Biochemist: The target is a DUF982 domain-containing protein from Phyllobacterium, possibly just one domain of it, with this sequence: MYEDYRSFPIVSVLQHGTTVHINSAYDAAQYILEQWPDEVAGPKLYICKAILLKCLAGECSAAVARVAFVEAAREAGIFMETMPRPEATGKTQRWYKSKPRRS

The starting design is an 80-residue minibinder: SNFSEEEKKEIRRIAQIRARAAGKILRAKKNGEFSDEVFEEIKSEVPEHQREMVERLRNFSISELAEFIKDQLRLYLKAQ

In silico complex, binder last:
């Protein structure tokens, strides 16, 4: 399943005064690998990680991954309930500039 | 910290399976040897739950396959 690259509605998170936009399970996994604040890891992040691994394995949908990521972001206090419009250069990942070109 | 070592191993394993399948498809297309039979053989070599994703690679161009492989390698390296 190509679900981990399928776009979902943007989730915006606040990182040190800067808004980061997450569009997919792939982006969410990369964000957690690279940037998640260590001091705010809790049970929702644990659940989100399990769901993201399932999504990478082709076993869960992008929509399920989005819900889990939002719950983790709320738990960590970084979720932005009001999603600012992305900047003009706000195409944040090249995978989300285009749909998968194949069936 | 945020992914355990066991979780990172699983991410690396998934990335390797995807990269290997895409690499075989890319090689077959570059060599002019790609066919439905070759593709079904490649697909049969991956775990069943990965086969829908591999099916989407069937019609990727050589450049799209190369980019996909680079992304799997990037994910692999970030999960080190």
């Amino acid at each position: 399943m190509y679900e981990d690259y399928r776009s979902f509605p943007i989730v915006s998170v606040l990182q040190h005064g800067t808004t980061v936009h997450i569009n997919s399970a792939y982006d969410a996994a990369q964000y957690i690998l690279e940037q998640w604040p260590d001091e705010v890891a809790g049970p929702k992040l644990y659940i989100c990680k399990a769901i993201l691994l399932k999504c990478l394995a082709g076993e869960c949908s992008a929509a399920v991954a989005r819900v889990a990521f939002v719950e983790a972001a709320r738990e960590a206090g970084i979720f932005m309930e009001t999603m600012p419009r992305p900047e003009a250069t706000g195409k944040t990942q090249r995978w989300y500039k285009s749909k998968p070109r194949r069936s | 910290s945020n992914f355990s070592e066991e979780e990172k191993k699983e991410i690396r394993r998934i990335a390797q399976i995807r990269a290997r399948a895409a690499g075989k498809i890319l090689r077959a297309k570059k060599n002019g040897e790609f066919s439905d039979e070759v593709f079904e053989e490649i697909k049969s070599e991956v775990p069943e739950h990965q086969r829908e994703m591999v099916e989407r690679l069937r019609n990727f161009s050589i450049s799209e396959l190369a980019e996909f492989i680079k992304d799997q390698l990037r994910l692999y390296l970030k999960a080190q």

How does it sit?

Structural biologist: All the structures and binding outcomes here are computed, not measured. The binder's Phe3 and its first helix, through Ile11 and Ile14, cover a hydrophobic patch that includes target Ile32, Leu33, Leu53, Leu56 and Ala57. Its third helix meets target Tyr2, Ala57 and Glu59, and its fourth reaches target Tyr2, Tyr26, Leu33 and Glu34. This design is our initial template, the best so far against which each variant is compared.

Biochemist: Does changing the binder's Ser1 to Arg make binding worse?

Structural biologist: Yes, it is predicted to be worse. Ser1, in the opening loop, has no steady target contact to lose, so the contacts don't explain this. The arginine variant cannot be placed reliably.

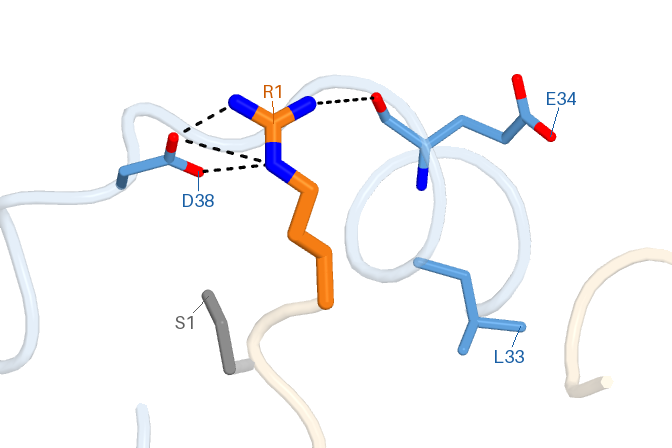
Ser1 to Arg near target Leu33, Glu34 and Asp38, with the old side chain gray, the new one orange and target residues blue. In every panel, a dashed line is a polar contact in that particular model; the discussion ignores those that don't recur across predictions.

Biochemist: How would binding shift with Glu10 to Asp and Asp71 to Leu?

Structural biologist: It is expected to weaken. Glu10, in the first helix, only grazes target Leu53, while Asp71, in the fourth, hydrogen-bonds through its backbone to target Tyr26. Leucine retains that backbone group, but the variant's placement is uncertain, and neither substitution can be singled out.

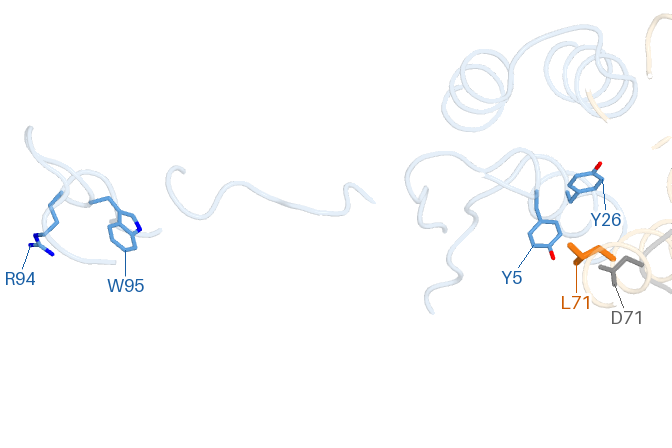
Asp71 to Leu, with target Tyr5, Tyr26, Arg94 and Trp95.

Biochemist: Good or bad for binding: Leu75 to Met?

Structural biologist: Bad, by prediction. Leu75, in the fourth helix, rests against target Tyr26. Methionine is also hydrophobic, though longer and more flexible, yet no dependable arrangement emerges to show what it does there.

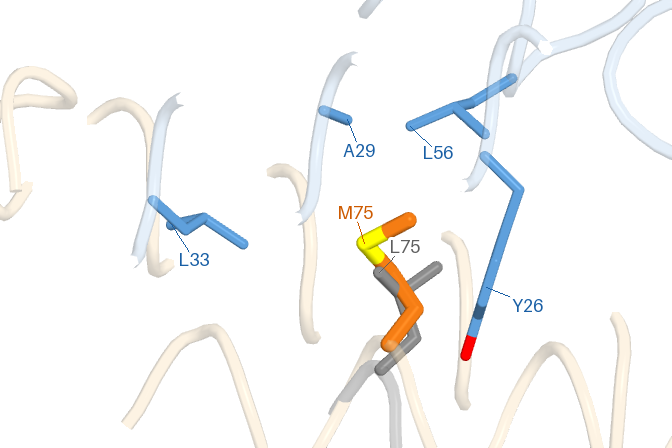
Leu75 to Met, with target Tyr26, Ala29, Leu33 and Leu56.

Biochemist: What do Glu7 to Lys and Lys78 to Ser do to affinity?

Structural biologist: They reduce predicted affinity and leave the docking uncertain. Glu7, in the first helix, forms a salt bridge with target Lys49, and Lys78, in the fourth, forms one with target Glu34. The variant gives up both pairings and may set lysine against lysine.

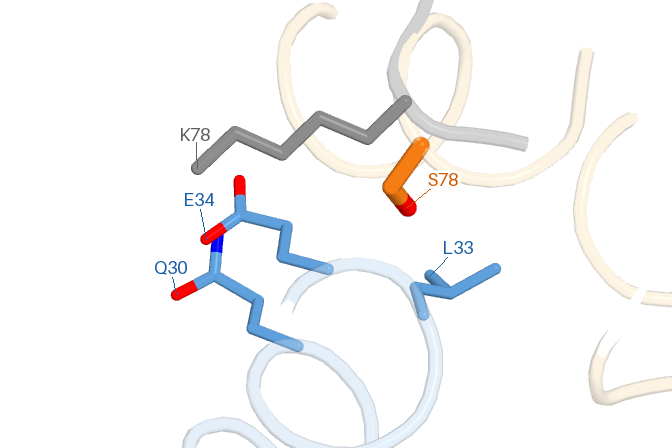
Lys78 to Ser, overlaid on the template's pose, with target Gln30, Leu33 and Glu34.

Biochemist: Is Lys78 to Tyr an upgrade?

Structural biologist: No, a predicted downgrade, without a trustworthy position on the target. Tyrosine offers packing surface but no positive charge for target Glu34, which suggests the salt bridge helps this template.

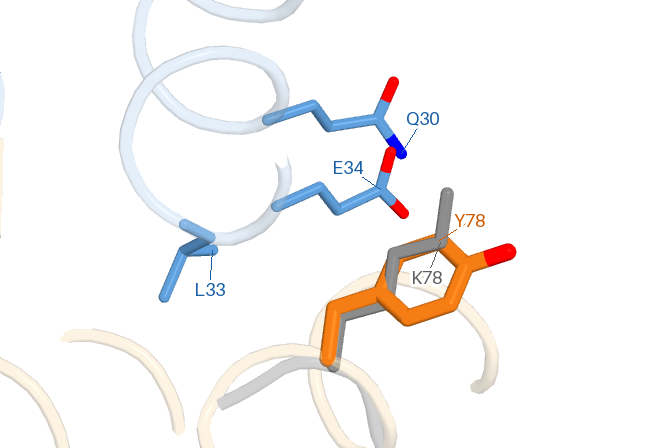
Lys78 to Tyr, overlaid on the template's pose, with target Gln30, Leu33 and Glu34.

Biochemist: Is a variant with His49 to Gly and Leu75 to Met worse than the template?

Structural biologist: No, it is predicted to be far better, and becomes the template. In the third helix, His49 lies against target Glu59, whereas Gly49 only skims target Met1, Ala57 and Gly58. Met75 touches target Gln30 as well as Tyr26. Binder Arg74 gains a salt bridge to target Glu34, and binder Phe60 reaches target Trp95 and Tyr96. Since Met75 alone fares worse, the gain appears to need the change at 49, though glycine alone is untested.

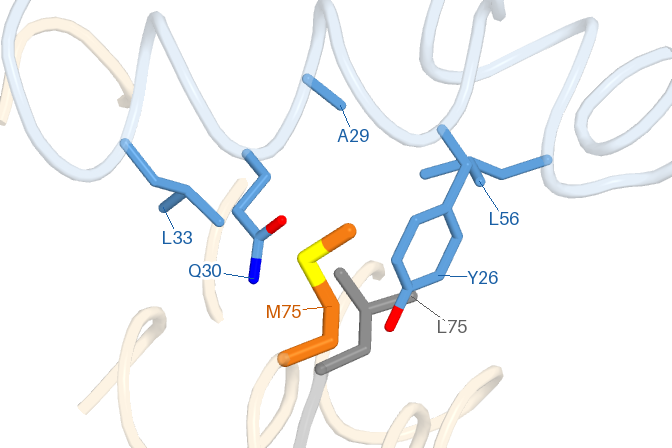
Leu75 to Met, with target Tyr26, Ala29, Gln30, Leu33 and Leu56.

Biochemist: How would binding respond to Gly49 to Lys with Met75 to Ile?

Structural biologist: It would likely weaken greatly, and the modelled complex is unreliable. Lysine adds length and charge where glycine hardly meets the target. Branched isoleucine may fit target Tyr26 and Gln30 less well than methionine. Either could be responsible.

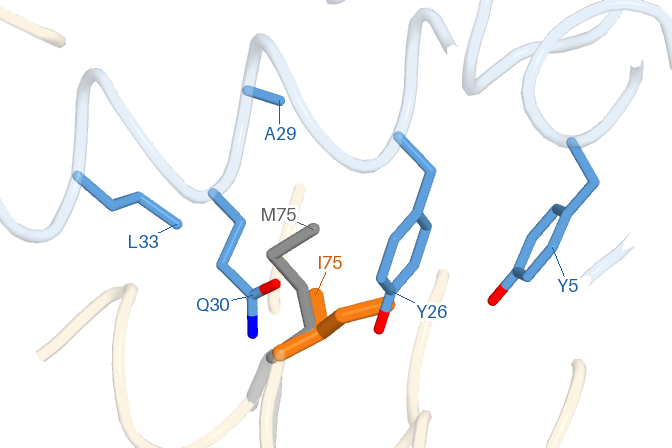
Met75 to Ile, overlaid on the template's pose, with target Tyr5, Tyr26, Ala29, Gln30 and Leu33.

Biochemist: Is Ile11 to Val good or bad?

Structural biologist: Very bad for predicted binding, with no clear docking. Ile11 extends from the first helix to target Leu33 and Leu53. Valine is just one carbon smaller, so this hydrophobic patch seems to need close filling.

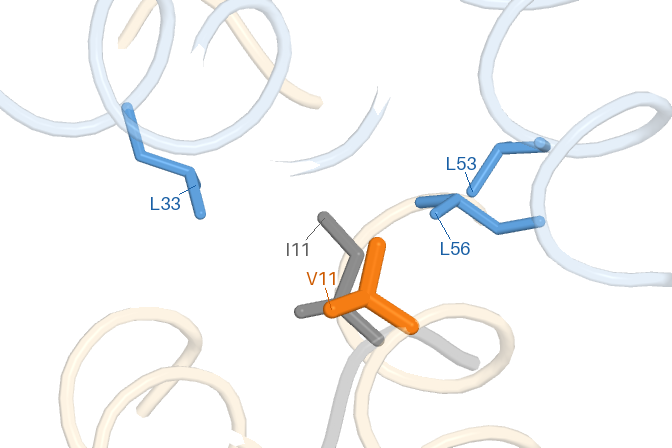
Ile11 to Val, with target Leu33, Leu53 and Leu56.

Biochemist: What does Gly49 to Pro do to affinity?

Structural biologist: Computed affinity drops sharply, and the binder's position becomes doubtful. Glycine has little contact to lose, so proline's rigid ring may instead disturb the backbone of the third helix.

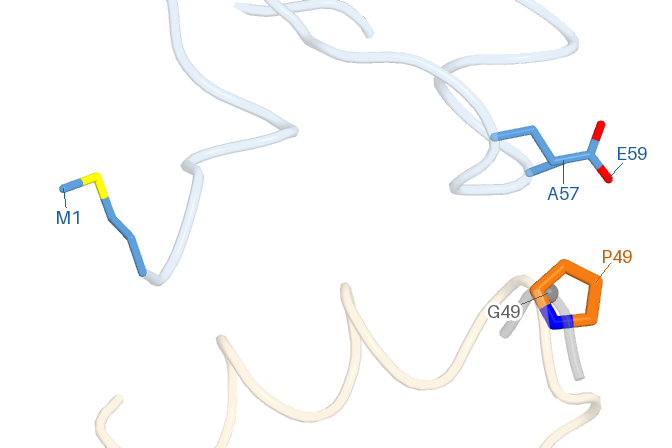
Gly49 to Pro, with target Met1, Ala57 and Glu59.

Biochemist: Would Ile14 to Arg with Gln50 to Phe be an upgrade?

Structural biologist: No, a large predicted downgrade, with no settled placement. Ile14 covers target Leu56 and Ala57, a poor setting for a charge. Gln50, in the third helix, hydrogen-bonds to the backbone of target Leu56, which phenylalanine's side chain cannot do. Both losses could contribute.

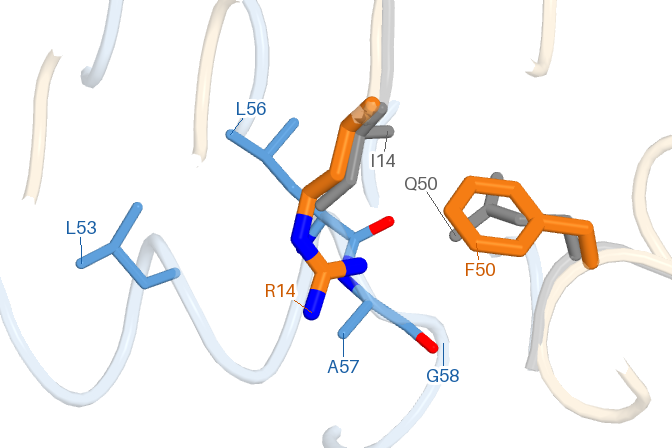
Ile14 to Arg and Gln50 to Phe, overlaid on the template's pose, with target Leu53, Leu56, Ala57 and Gly58.

Biochemist: Does Arg56 to His with Phe60 to Met bind worse?

Structural biologist: No, the prediction is better, and both are carried forward. Arg56, in the third helix, leans on target Tyr2. His56 instead hydrogen-bonds to the backbone of target Glu3 and touches Asp4 and Tyr5 beside it. In the following binder loop, Met60 exchanges phenylalanine's contacts with target Trp95 and Tyr96 for target Tyr2. Binder Glu52 also gains a salt bridge to target Arg6. Together they seem to hold the target's N-terminal loop more fully.

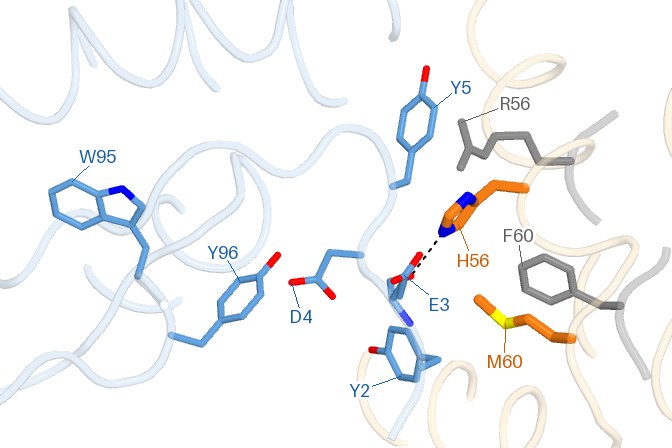
Arg56 to His and Phe60 to Met, with target Tyr2, Glu3, Asp4, Tyr5, Trp95 and Tyr96.

Biochemist: How would binding shift with Lys78 to Val and Ala79 to Met?

Structural biologist: It is expected to weaken a great deal, and the arrangement is uncertain. At the end of the fourth helix, Lys78 lies along target Glu34 and Ala79 against target Leu33. Valine loses reach and charge, while methionine may crowd a spot that suits alanine. Their effects can't be separated.

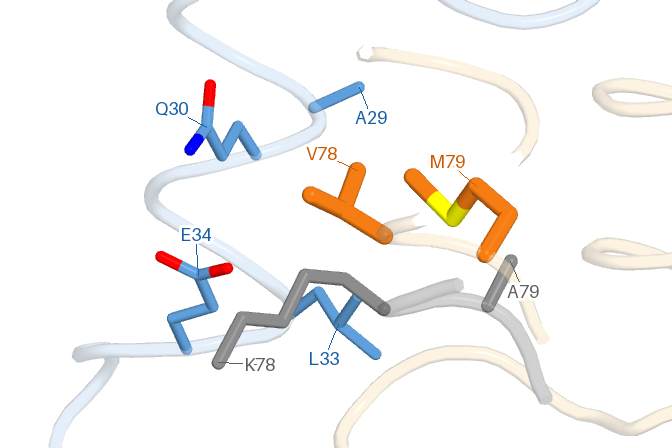
Lys78 to Val and Ala79 to Met, with target Ala29, Gln30, Leu33 and Glu34.

Biochemist: Good or bad: Glu7 to Ala?

Structural biologist: Very bad in the prediction, which cannot place the binder with confidence. Glu7 pairs with target Lys49 and lies against target Leu53. Alanine removes the charge and most of the side chain, so one or both probably anchor the first helix.

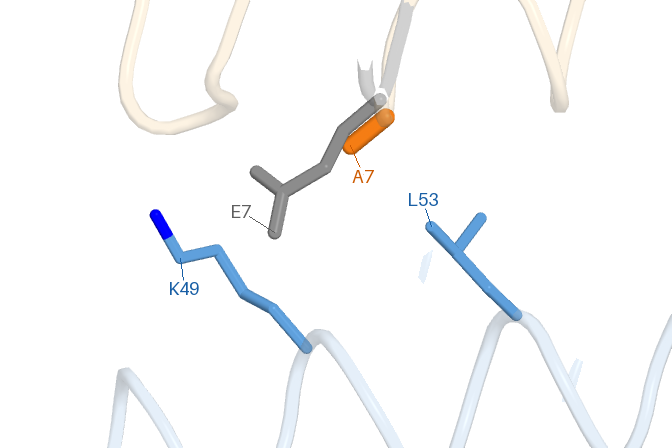
Glu7 to Ala, overlaid on the template's pose, with target Lys49 and Leu53.

Biochemist: What happens to affinity with His56 to Arg and Met75 to Phe?

Structural biologist: Predicted affinity falls, and the binder shifts. Arg56 touches target Ser103 in place of histidine's contacts with target Glu3, Asp4 and Tyr5. Binder Met60 and Glu67 also leave target Tyr2. Phe75 keeps methionine's contacts and adds target Leu56, but that apparently doesn't offset the looser hold on the N-terminal loop.

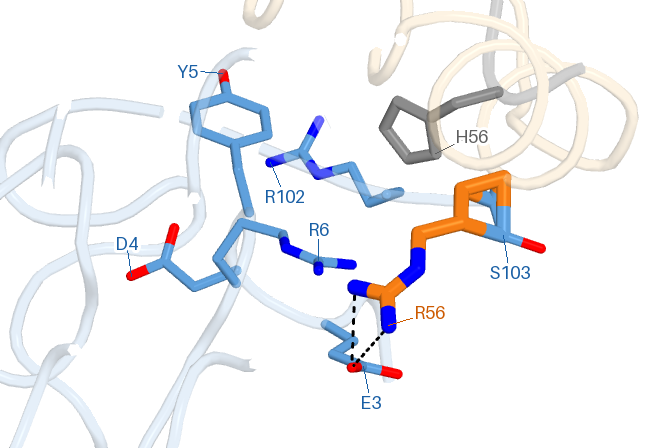
His56 to Arg, with target Glu3, Asp4, Tyr5, Arg6, Arg102 and Ser103.

Biochemist: Is Ala15 to Met an upgrade?

Structural biologist: Yes, a predicted upgrade, and the new template. Ala15, in the first helix, has no steady target contact, while methionine just brushes target Tyr26 and Leu56. The binder shifts, bringing its Glu10 onto target Leu53 and its Gln50 onto target Ala57, although its His56 loses the hydrogen bond to target Glu3. The benefit may come from this reseating more than from methionine's own light contacts.

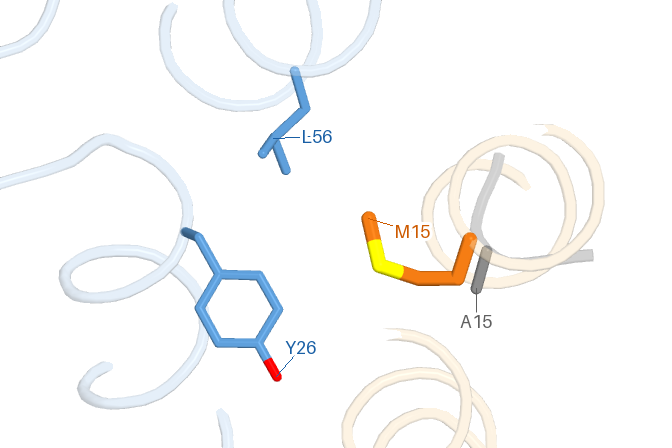
Ala15 to Met, with target Tyr26 and Leu56.

Biochemist: Is the Gly49 to Glu variant worse at binding?

Structural biologist: No, it is computed to be better, and takes over as template. Glycine scarcely reaches the target, whereas glutamate lies against target Glu59, despite their like charges. Binder His56 now hydrogen-bonds to the backbones of target Glu3 and Tyr5, while binder Gln50 loses its bond to target Leu56. Glutamate may steady the helix, but the contacts don't clearly explain the preference at this position.

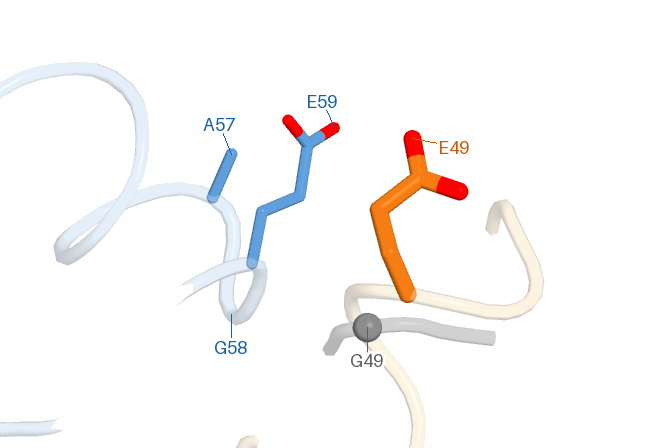
Gly49 to Glu, with target Ala57, Gly58 and Glu59.

Biochemist: How would binding change with His56 to Ile and Glu67 to Trp?

Structural biologist: It would likely be much weaker. Ile56 touches target Met1 and Tyr2, but its side chain cannot make histidine's hydrogen bonds. In the fourth helix, Glu67 rests on target Tyr2, while Trp67 only grazes target Arg94. The salt bridge from binder Glu52 to target Arg6 also disappears. Together, the hydrophobic replacements seem ill suited to this largely polar loop.

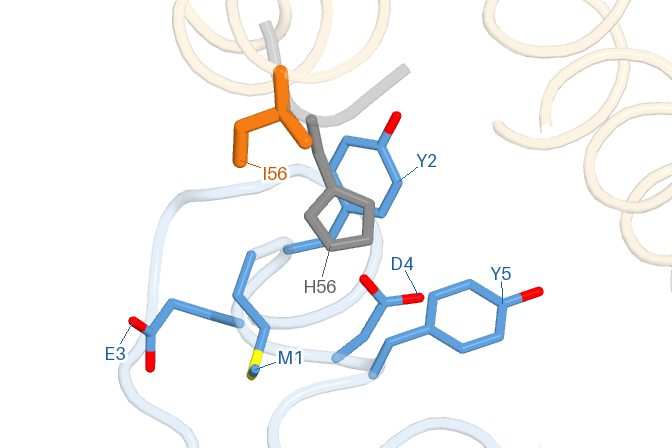
His56 to Ile, with target Met1, Tyr2, Glu3, Asp4 and Tyr5.

Biochemist: Good or bad: Glu67 to Lys with Arg74 to Lys?

Structural biologist: Bad, as modelled. Lys67 gives up target Tyr2 and hardly reaches target Tyr5. Further along the fourth helix, Lys74 keeps arginine's charge but loses the salt bridge to target Glu34, perhaps because it is shorter. New contacts with target Asp4 apparently don't compensate, and binder Glu52 loses target Arg6. Neither substitution is isolated.

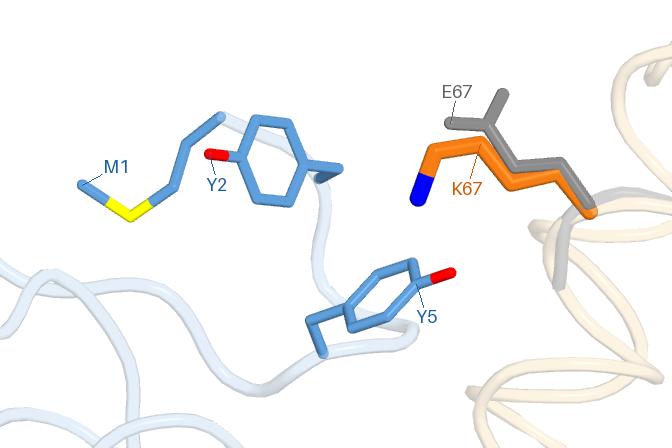
Glu67 to Lys, with target Met1, Tyr2 and Tyr5.

Biochemist: Which design comes out best, then?

Structural biologist: The one carrying Met15, Glu49, His56, Met60 and Met75. It is predicted to bind far better than the start, with a confidently modelled interface. Its sequence is: SNFSEEEKKEIRRIMQIRARAAGKILRAKKNGEFSDEVFEEIKSEVPEEQREMVEHLRNMSISELAEFIKDQLRMYLKAQ

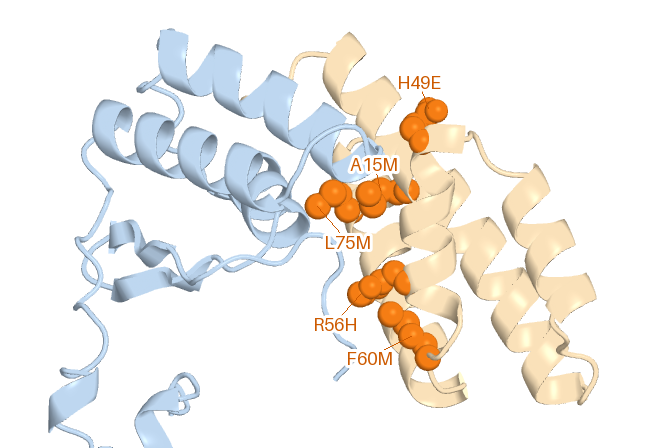
The final complex, with the target pale blue, the binder pale orange and side chains that differ from the start as orange spheres.

Biochemist: What does this target want from a binder?

Structural biologist: The predictions favor close hydrophobic cover of the target's helices by binder Phe3, Ile11, Ile14 and Met75, with methionine at 15 alongside. Around that, they favor binder Glu7 facing target Lys49, and binder Arg74 and Lys78 facing target Glu34. For the target's N-terminal loop, they favor binder His56 hydrogen-bonding to the backbone, binder Glu52 pairing with target Arg6, and binder Met60 and Glu67 against target Tyr2.

They disfavor shrinking binder Ile11, stripping the charge from Glu7 or Lys78, and putting proline at 49, where glutamate does best. Replacing His56 or Glu67 also looks unwise, though that evidence comes from paired substitutions. Context matters too: Met75 loses alone and wins in combination.